Biochemist: A methionine on one of the target's strands sits amid the nanobody's CDR2 side chains. The target is a helix-turn-helix domain-containing protein from Hyphomicrobiales.

Target sequence: MLRGISKHQSYDIAETARILRVARGTVARWLKGGLPAIRDRKPYLIQGADLIAFHSERKAPAQKCRLAQCYCFRCHVPRSPALGMADLVIAGGPTGNLQALCEVCTTPMHKRVSLKHLDALRADLDVTIKQAPARITE

Starting nanobody, numbered sequentially: QVQLQESGGGLVQAGGSLRLSCKASGITISDFTPTWYRQAPGKERELVALINVRGKAKTVDSVKGRFTISRDNVQNTVYLEMNNLKPEDTAVYYCNANDLRSRLSYWGQGTQVTVSS

This is the structural model for those sequences.
């Protein structure tokens, strides 16, 4: 539940920031991160229903993701990988990006995981390890 | 232009076999996670099979042991081998390719499979 947001109203970026008591840059990051907006003219308008849905995903449901689950942004709940299959993309650090399709809606899901939990992940999932694409570090 | 073109569907007796093909152009299928879906009349589209980038394949329980997904990276083609077909397998079968990292997703137009009793 978002204080001051009605699912039946639309808000511009400034109104959204003011009502939710966040910086305008925070709202801009939400827009880049998948928050829908009406953009056919300025100011861009954000529907209250979309704000509520977007923040329901971010507020984490009452149930936490188990180690072998990822949060599905389309289903709005933690979900297991389709057919128990996931990729783990690593780049040499202590974490990797677990990537899978949602078992229900098949939307791609991602989760950052610690590599020390790899054995536990593989107890529940068929994990394929992939190296991250080479970075341009020059 | 990215295109996935399914073929190999048709009418077959119960107990029969078909092999569906999905030829990809405009993408390199080995960089993607191919899946097969099907949609029977009046039902939602459902996942049938998935093959990962290393070639490991799995199918849903309702077709386990009867269907096999595979791919040929040289031909840039994904297959669904369907054996011991049953009337309940009647559906339009769709090829789908997903890039899990970028979330790009492409769909074919579908091929009809009809299994008579």

How does the binder sit?

Structural biologist: Its CDR2 covers the target's Met85, Asp126 and Thr128, while CDR3 lies along Gln99 to Leu101, Pro108 and His110. All structures here are modeled, so every effect on binding is predicted rather than measured. Each variant is compared with the template, the best design so far.

Biochemist: Does the N52S+T59N+N98F variant lose affinity?

Structural biologist: Yes, predicted affinity falls sharply. The binder's Asn52 normally touches the target's Met85 and hydrogen-bonds to Thr128, Thr59 grazes Leu83, and Asn98 rests on Leu101. The variant finds no reliable pose, and the blame cannot be apportioned.

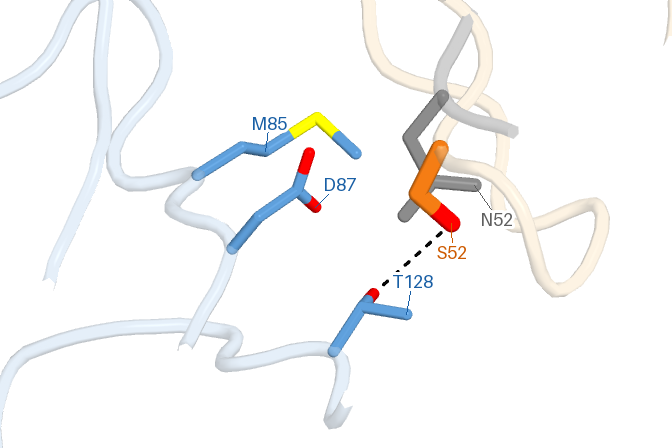
N52S beside target Met85, Asp87 and Thr128, with the old side chain gray, the new orange and target residues blue. Here and below, any dashes link polar atoms that lie close in one sampled model; only those that persist from model to model count as bonds in the text.

Biochemist: Good or bad for binding: L104E?

Structural biologist: Good, by prediction, and it becomes the template. Neither leucine nor glutamate at this CDR3 position holds a steady target contact. The neighboring Arg103, however, now packs against and hydrogen-bonds to the target's His110, so the benefit may be indirect.

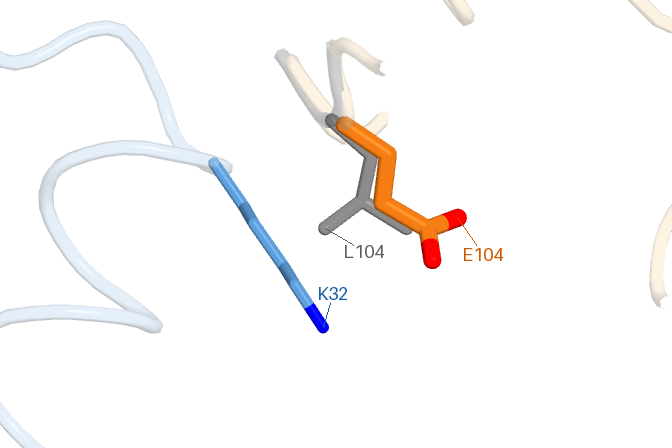
L104E with target Lys32, the old binder overlaid on the new pose.

Biochemist: Does L100F disrupt association with the target?

Structural biologist: Yes, modeled association weakens. Leu100 in CDR3 lies against the target's Gln99, Ala100 and Leu101, and its backbone hydrogen-bonds to His110. Phenylalanine keeps the packing and reaches Pro108, but the bond disappears and the pose shifts.

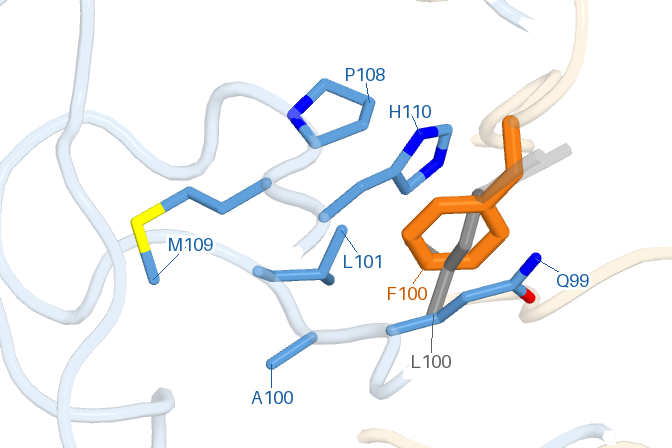
L100F with target Gln99 to Leu101, Pro108 and His110.

Biochemist: Does R103S lose affinity?

Structural biologist: Yes, affinity is predicted to drop. The long arginine reaches the target's Pro108 and His110, whereas serine, probably too short, makes no lasting contact.

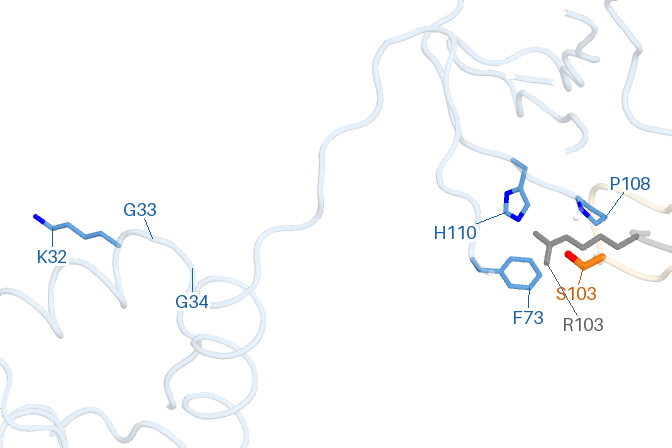
R103S with target Pro108 and His110.

Biochemist: Is L50W+V53R+T59F good or bad?

Structural biologist: Very bad in the model. In CDR2, Leu50 packs against the target's Met85, Val53 skims Asp87 and Lys130, and Thr59 brushes Leu83. All three grow and no credible pose emerges, perhaps through crowding.

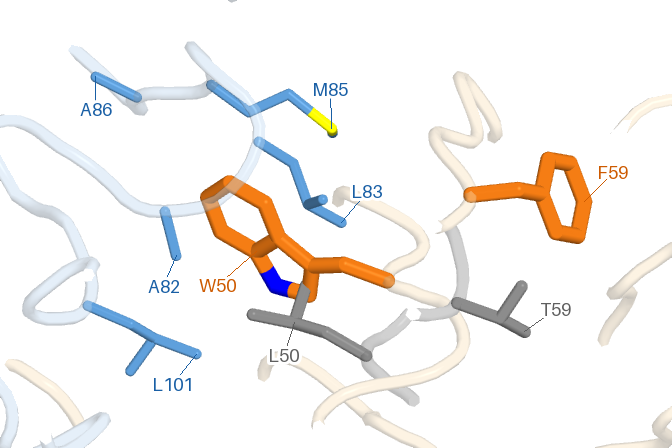
L50W and T59F with target Leu83, Met85 and Leu101.

Biochemist: Does K58L disrupt association?

Structural biologist: Yes, severely, according to the prediction. Lys58 in CDR2 lies across the target's Leu83 and Met85, hydrogen-bonds to the Leu83 backbone and forms a salt bridge with Asp126. Leucine retains only the packing on Leu83 and Met85, suggesting that the charged tip matters.

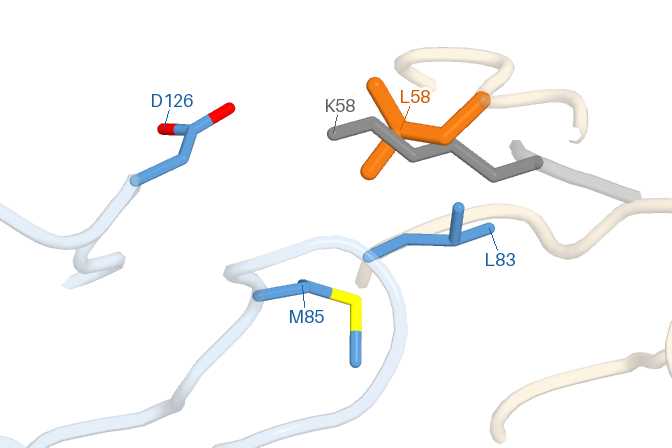
K58L with target Leu83, Met85 and Asp126.

Biochemist: Does N52W+R54L+K58I lose affinity?

Structural biologist: Yes, the computed loss is large. Hydrophobic side chains cannot reproduce Asn52's hydrogen bond to the target's Thr128 or Lys58's salt bridge, and Arg54, which leans on Thr128, is replaced too. With no dependable pose, their effects are inseparable.

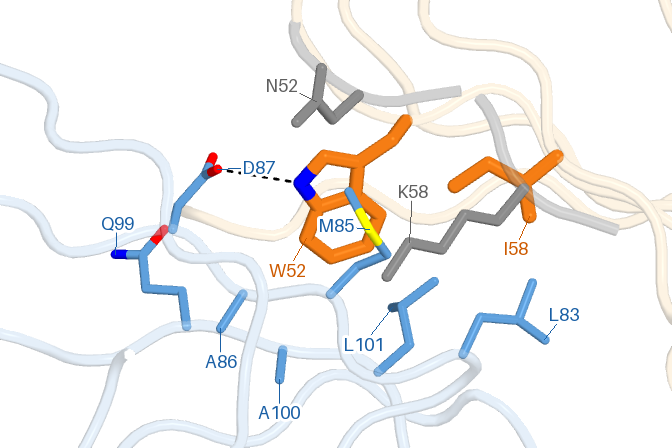
N52W and K58I with target Leu83, Met85 and Asp87.

Biochemist: Good or bad: N98F alone?

Structural biologist: Very bad, as modeled. Asn98 in CDR3 sits against the target's Leu101, and phenylalanine leaves no convincing pose. A ring might seem to suit a leucine neighbor, but there may be no room.

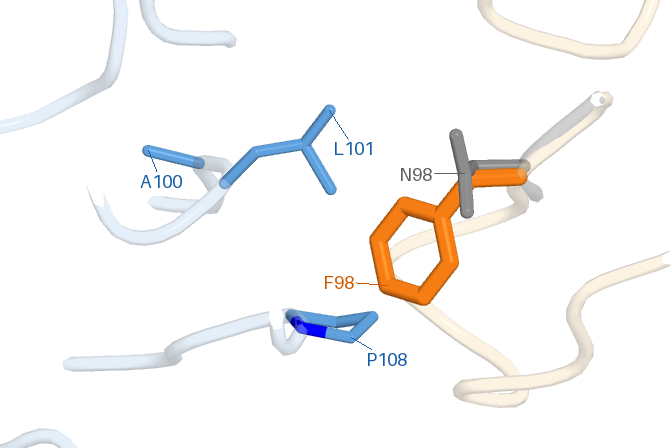
N98F overlaid on the earlier pose, with target Ala100, Leu101 and Pro108.

Biochemist: Does N52F+N98L+R103S disrupt association?

Structural biologist: Yes, predicted association suffers badly. Residues that engage the target's Thr128, Leu101 and His110 all change, and the pose becomes uncertain. R103S is unfavorable alone, but the others' shares are unknown.

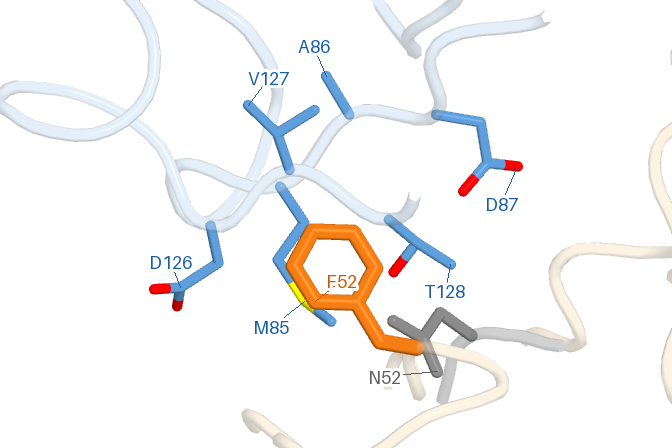
N52F with target Met85, Asp87 and Thr128.

Biochemist: Does V53T lose affinity?

Structural biologist: No, it gains predicted affinity and joins L104E in the template. Valine only skims the target's Asp87 and Lys130. Threonine is similarly shaped, but its hydroxyl hydrogen-bonds to Lys130, a plausible source of the gain.

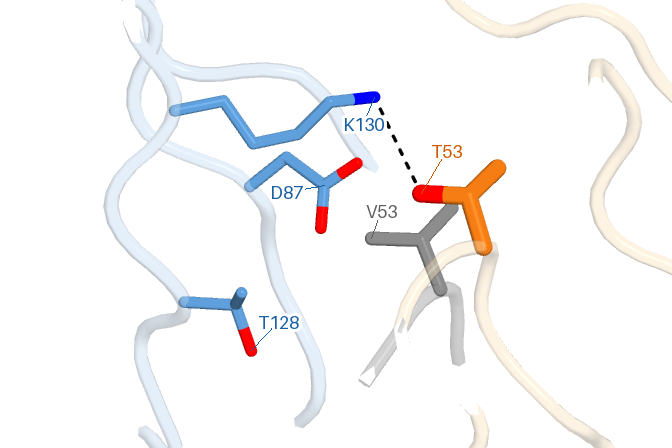
V53T with target Asp87, Thr128 and Lys130.

Biochemist: Is L100F good or bad on this template?

Structural biologist: Very bad, computationally. The ring again reaches the target's Pro108 and the backbone bond to His110 goes. The binder's Arg103 also loses Pro108, so the two may compete for it.

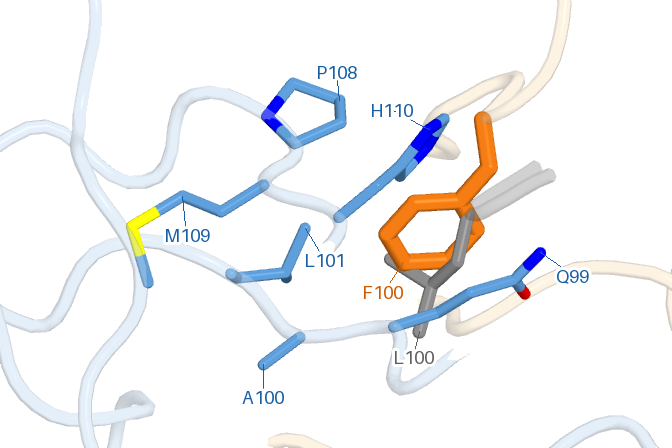
L100F with target Leu101, Pro108 and His110.

Biochemist: Does T28S+L50M+S105R disrupt association?

Structural biologist: No, modeled association improves, and all three are carried forward. Position 28 in CDR1 has no steady contact either way. Flexible Met50 keeps the target's Met85 and adds Leu101. Unlike serine, Arg105 in CDR3 hydrogen-bonds to Thr106 and packs against Pro108, despite the target's like-charged Arg74 nearby. No substitution can be credited individually.

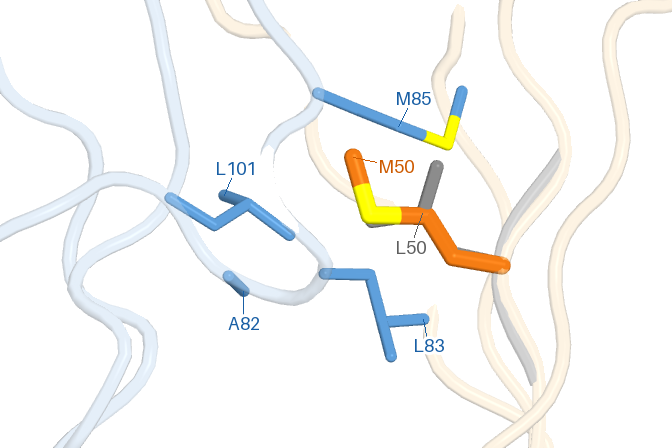
L50M with target Leu83, Met85 and Leu101.

Biochemist: Does L100F lose affinity in that setting?

Structural biologist: Yes, heavily, by prediction. The pose shifts, the backbone bond to the target's His110 breaks, and Arg103 leaves Pro108. New contacts from the binder's Met50 and Lys58 to Leu83 apparently cannot compensate.

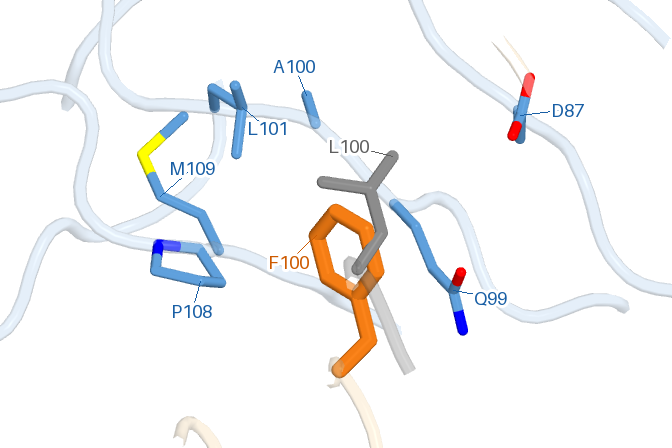
L100F with target Gln99 to Leu101 and Pro108.

Biochemist: Good or bad: R103G?

Structural biologist: Bad, the model says. Besides engaging the target's Pro108 and His110, this template's Arg103 lies against Gly33 and Gly34 and hydrogen-bonds to the Lys32 backbone. Glycine scarcely reaches Pro108, and the binder's Leu100 loses its His110 bond.

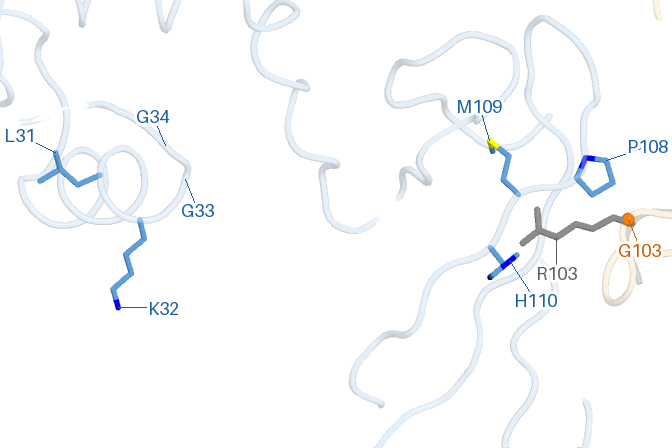
R103G with target Lys32 to Gly34, Pro108 and His110.

Biochemist: Does K58R+N98A+R103G disrupt association?

Structural biologist: Yes, predicted association weakens. Arg58 preserves the salt bridge to the target's Asp126 and bonds to the Leu83 backbone, but Ala98 hardly meets Leu101 and Gly103 forfeits the arginine's reach. The pose shifts and Arg105 leaves Pro108. Since R103G hurts alone, K58R need not be harmful.

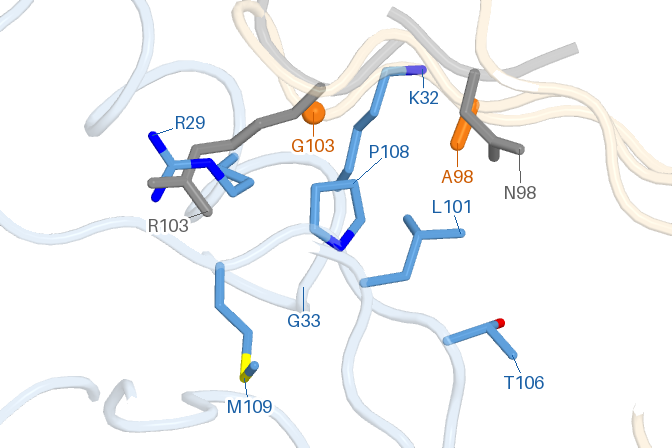
R103G and N98A with target Lys32, Leu101 and Pro108.

Biochemist: Does T53E+L100Y+R105L lose affinity?

Structural biologist: Yes, the expected loss is large. Glu53 trades the hydrogen bond to the target's Lys130 for contact with Thr128, Tyr100 merely grazes Gln99, and Leu105 abandons Thr106 and Pro108 for Pro36. The shifted binder gains a salt bridge from its Glu44 to Arg74, but its Tyr37 loses a hydrogen bond to Thr106.

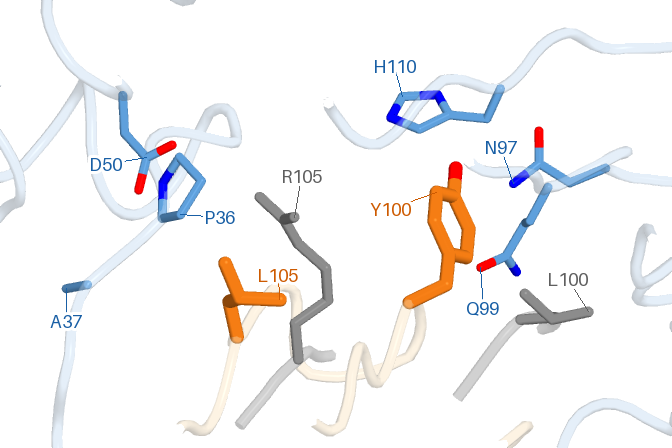
L100Y and R105L with target Pro36, Gln99 and His110.

Biochemist: Is R103S good or bad on the current template?

Structural biologist: Bad, as predicted here. Serine touches the target's Pro108 but gives up Lys32 to Gly34 and His110. The binder's Thr53 also loses its bond to Lys130.

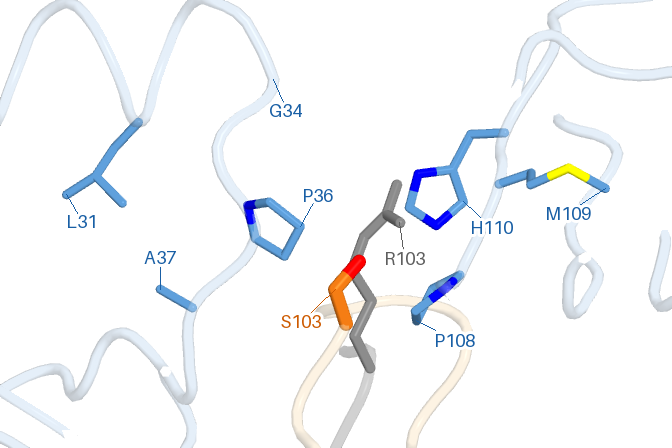
R103S with target Gly34, Pro108 and His110.

Biochemist: Does T53I+L100F+R103S disrupt association?

Structural biologist: Yes, strongly in the model. Ile53 touches the target's Lys130 without hydrogen-bonding, Phe100 lacks the His110 bond, and Ser103 moves to Gln47 as the pose shifts. The latter two substitutions are each unfavorable alone, so isoleucine's role is unclear.

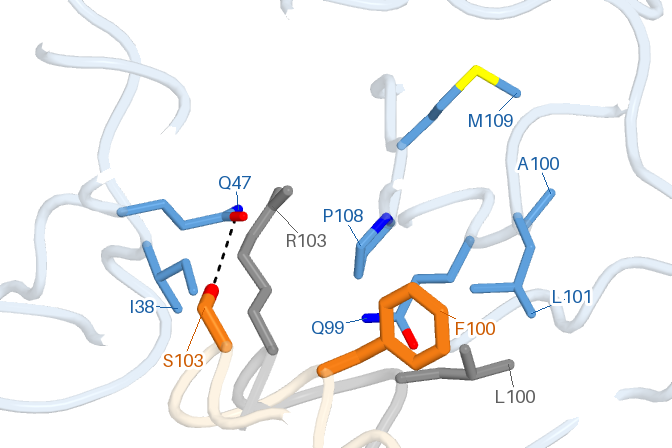
L100F and R103S with target Gln47, Leu101 and Pro108.

Biochemist: Which design is best overall?

Structural biologist: The one carrying T28S+L50M+V53T+L104E+S105R. Its predicted binding is far better than the starting design's, though confidence in the interface is only moderate.

Final sequence: QVQLQESGGGLVQAGGSLRLSCKASGISISDFTPTWYRQAPGKERELVAMINTRGKAKTVDSVKGRFTISRDNVQNTVYLEMNNLKPEDTAVYYCNANDLRSRERYWGQGTQVTVSS

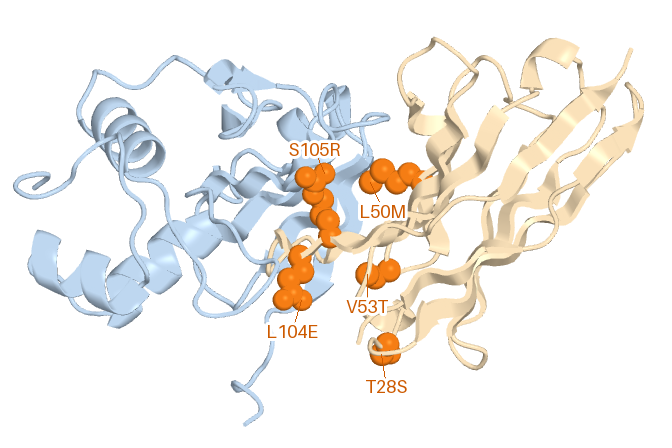
The final complex, target pale blue and binder pale orange, with side chains that differ from the start as orange spheres.

Biochemist: What does this target want from a binder?

Structural biologist: The predictions favor packing around its Leu83, Met85 and Leu101, supported by polar contacts. In CDR2, that means a positive side chain at 58 facing Asp126, which Lys56 also pairs with, and a small hydrogen-bonding one at 53 for Lys130. Asn52 bonds to Thr128, while framework Tyr37 and Leu47 hold Thr106 and Leu83.

In CDR3, they favor leucine at 100, whose backbone bonds to His110, and a long arginine at 103 spanning from Lys32 to His110. Glu104 seems to help indirectly, while Met50 and Arg105 are supported only as part of a combination.

They argue against aromatic rings at 98 or 100, shortening 103, and removing the charge at 58. Rings at 50 and 52 also look risky, though those appear only alongside other substitutions.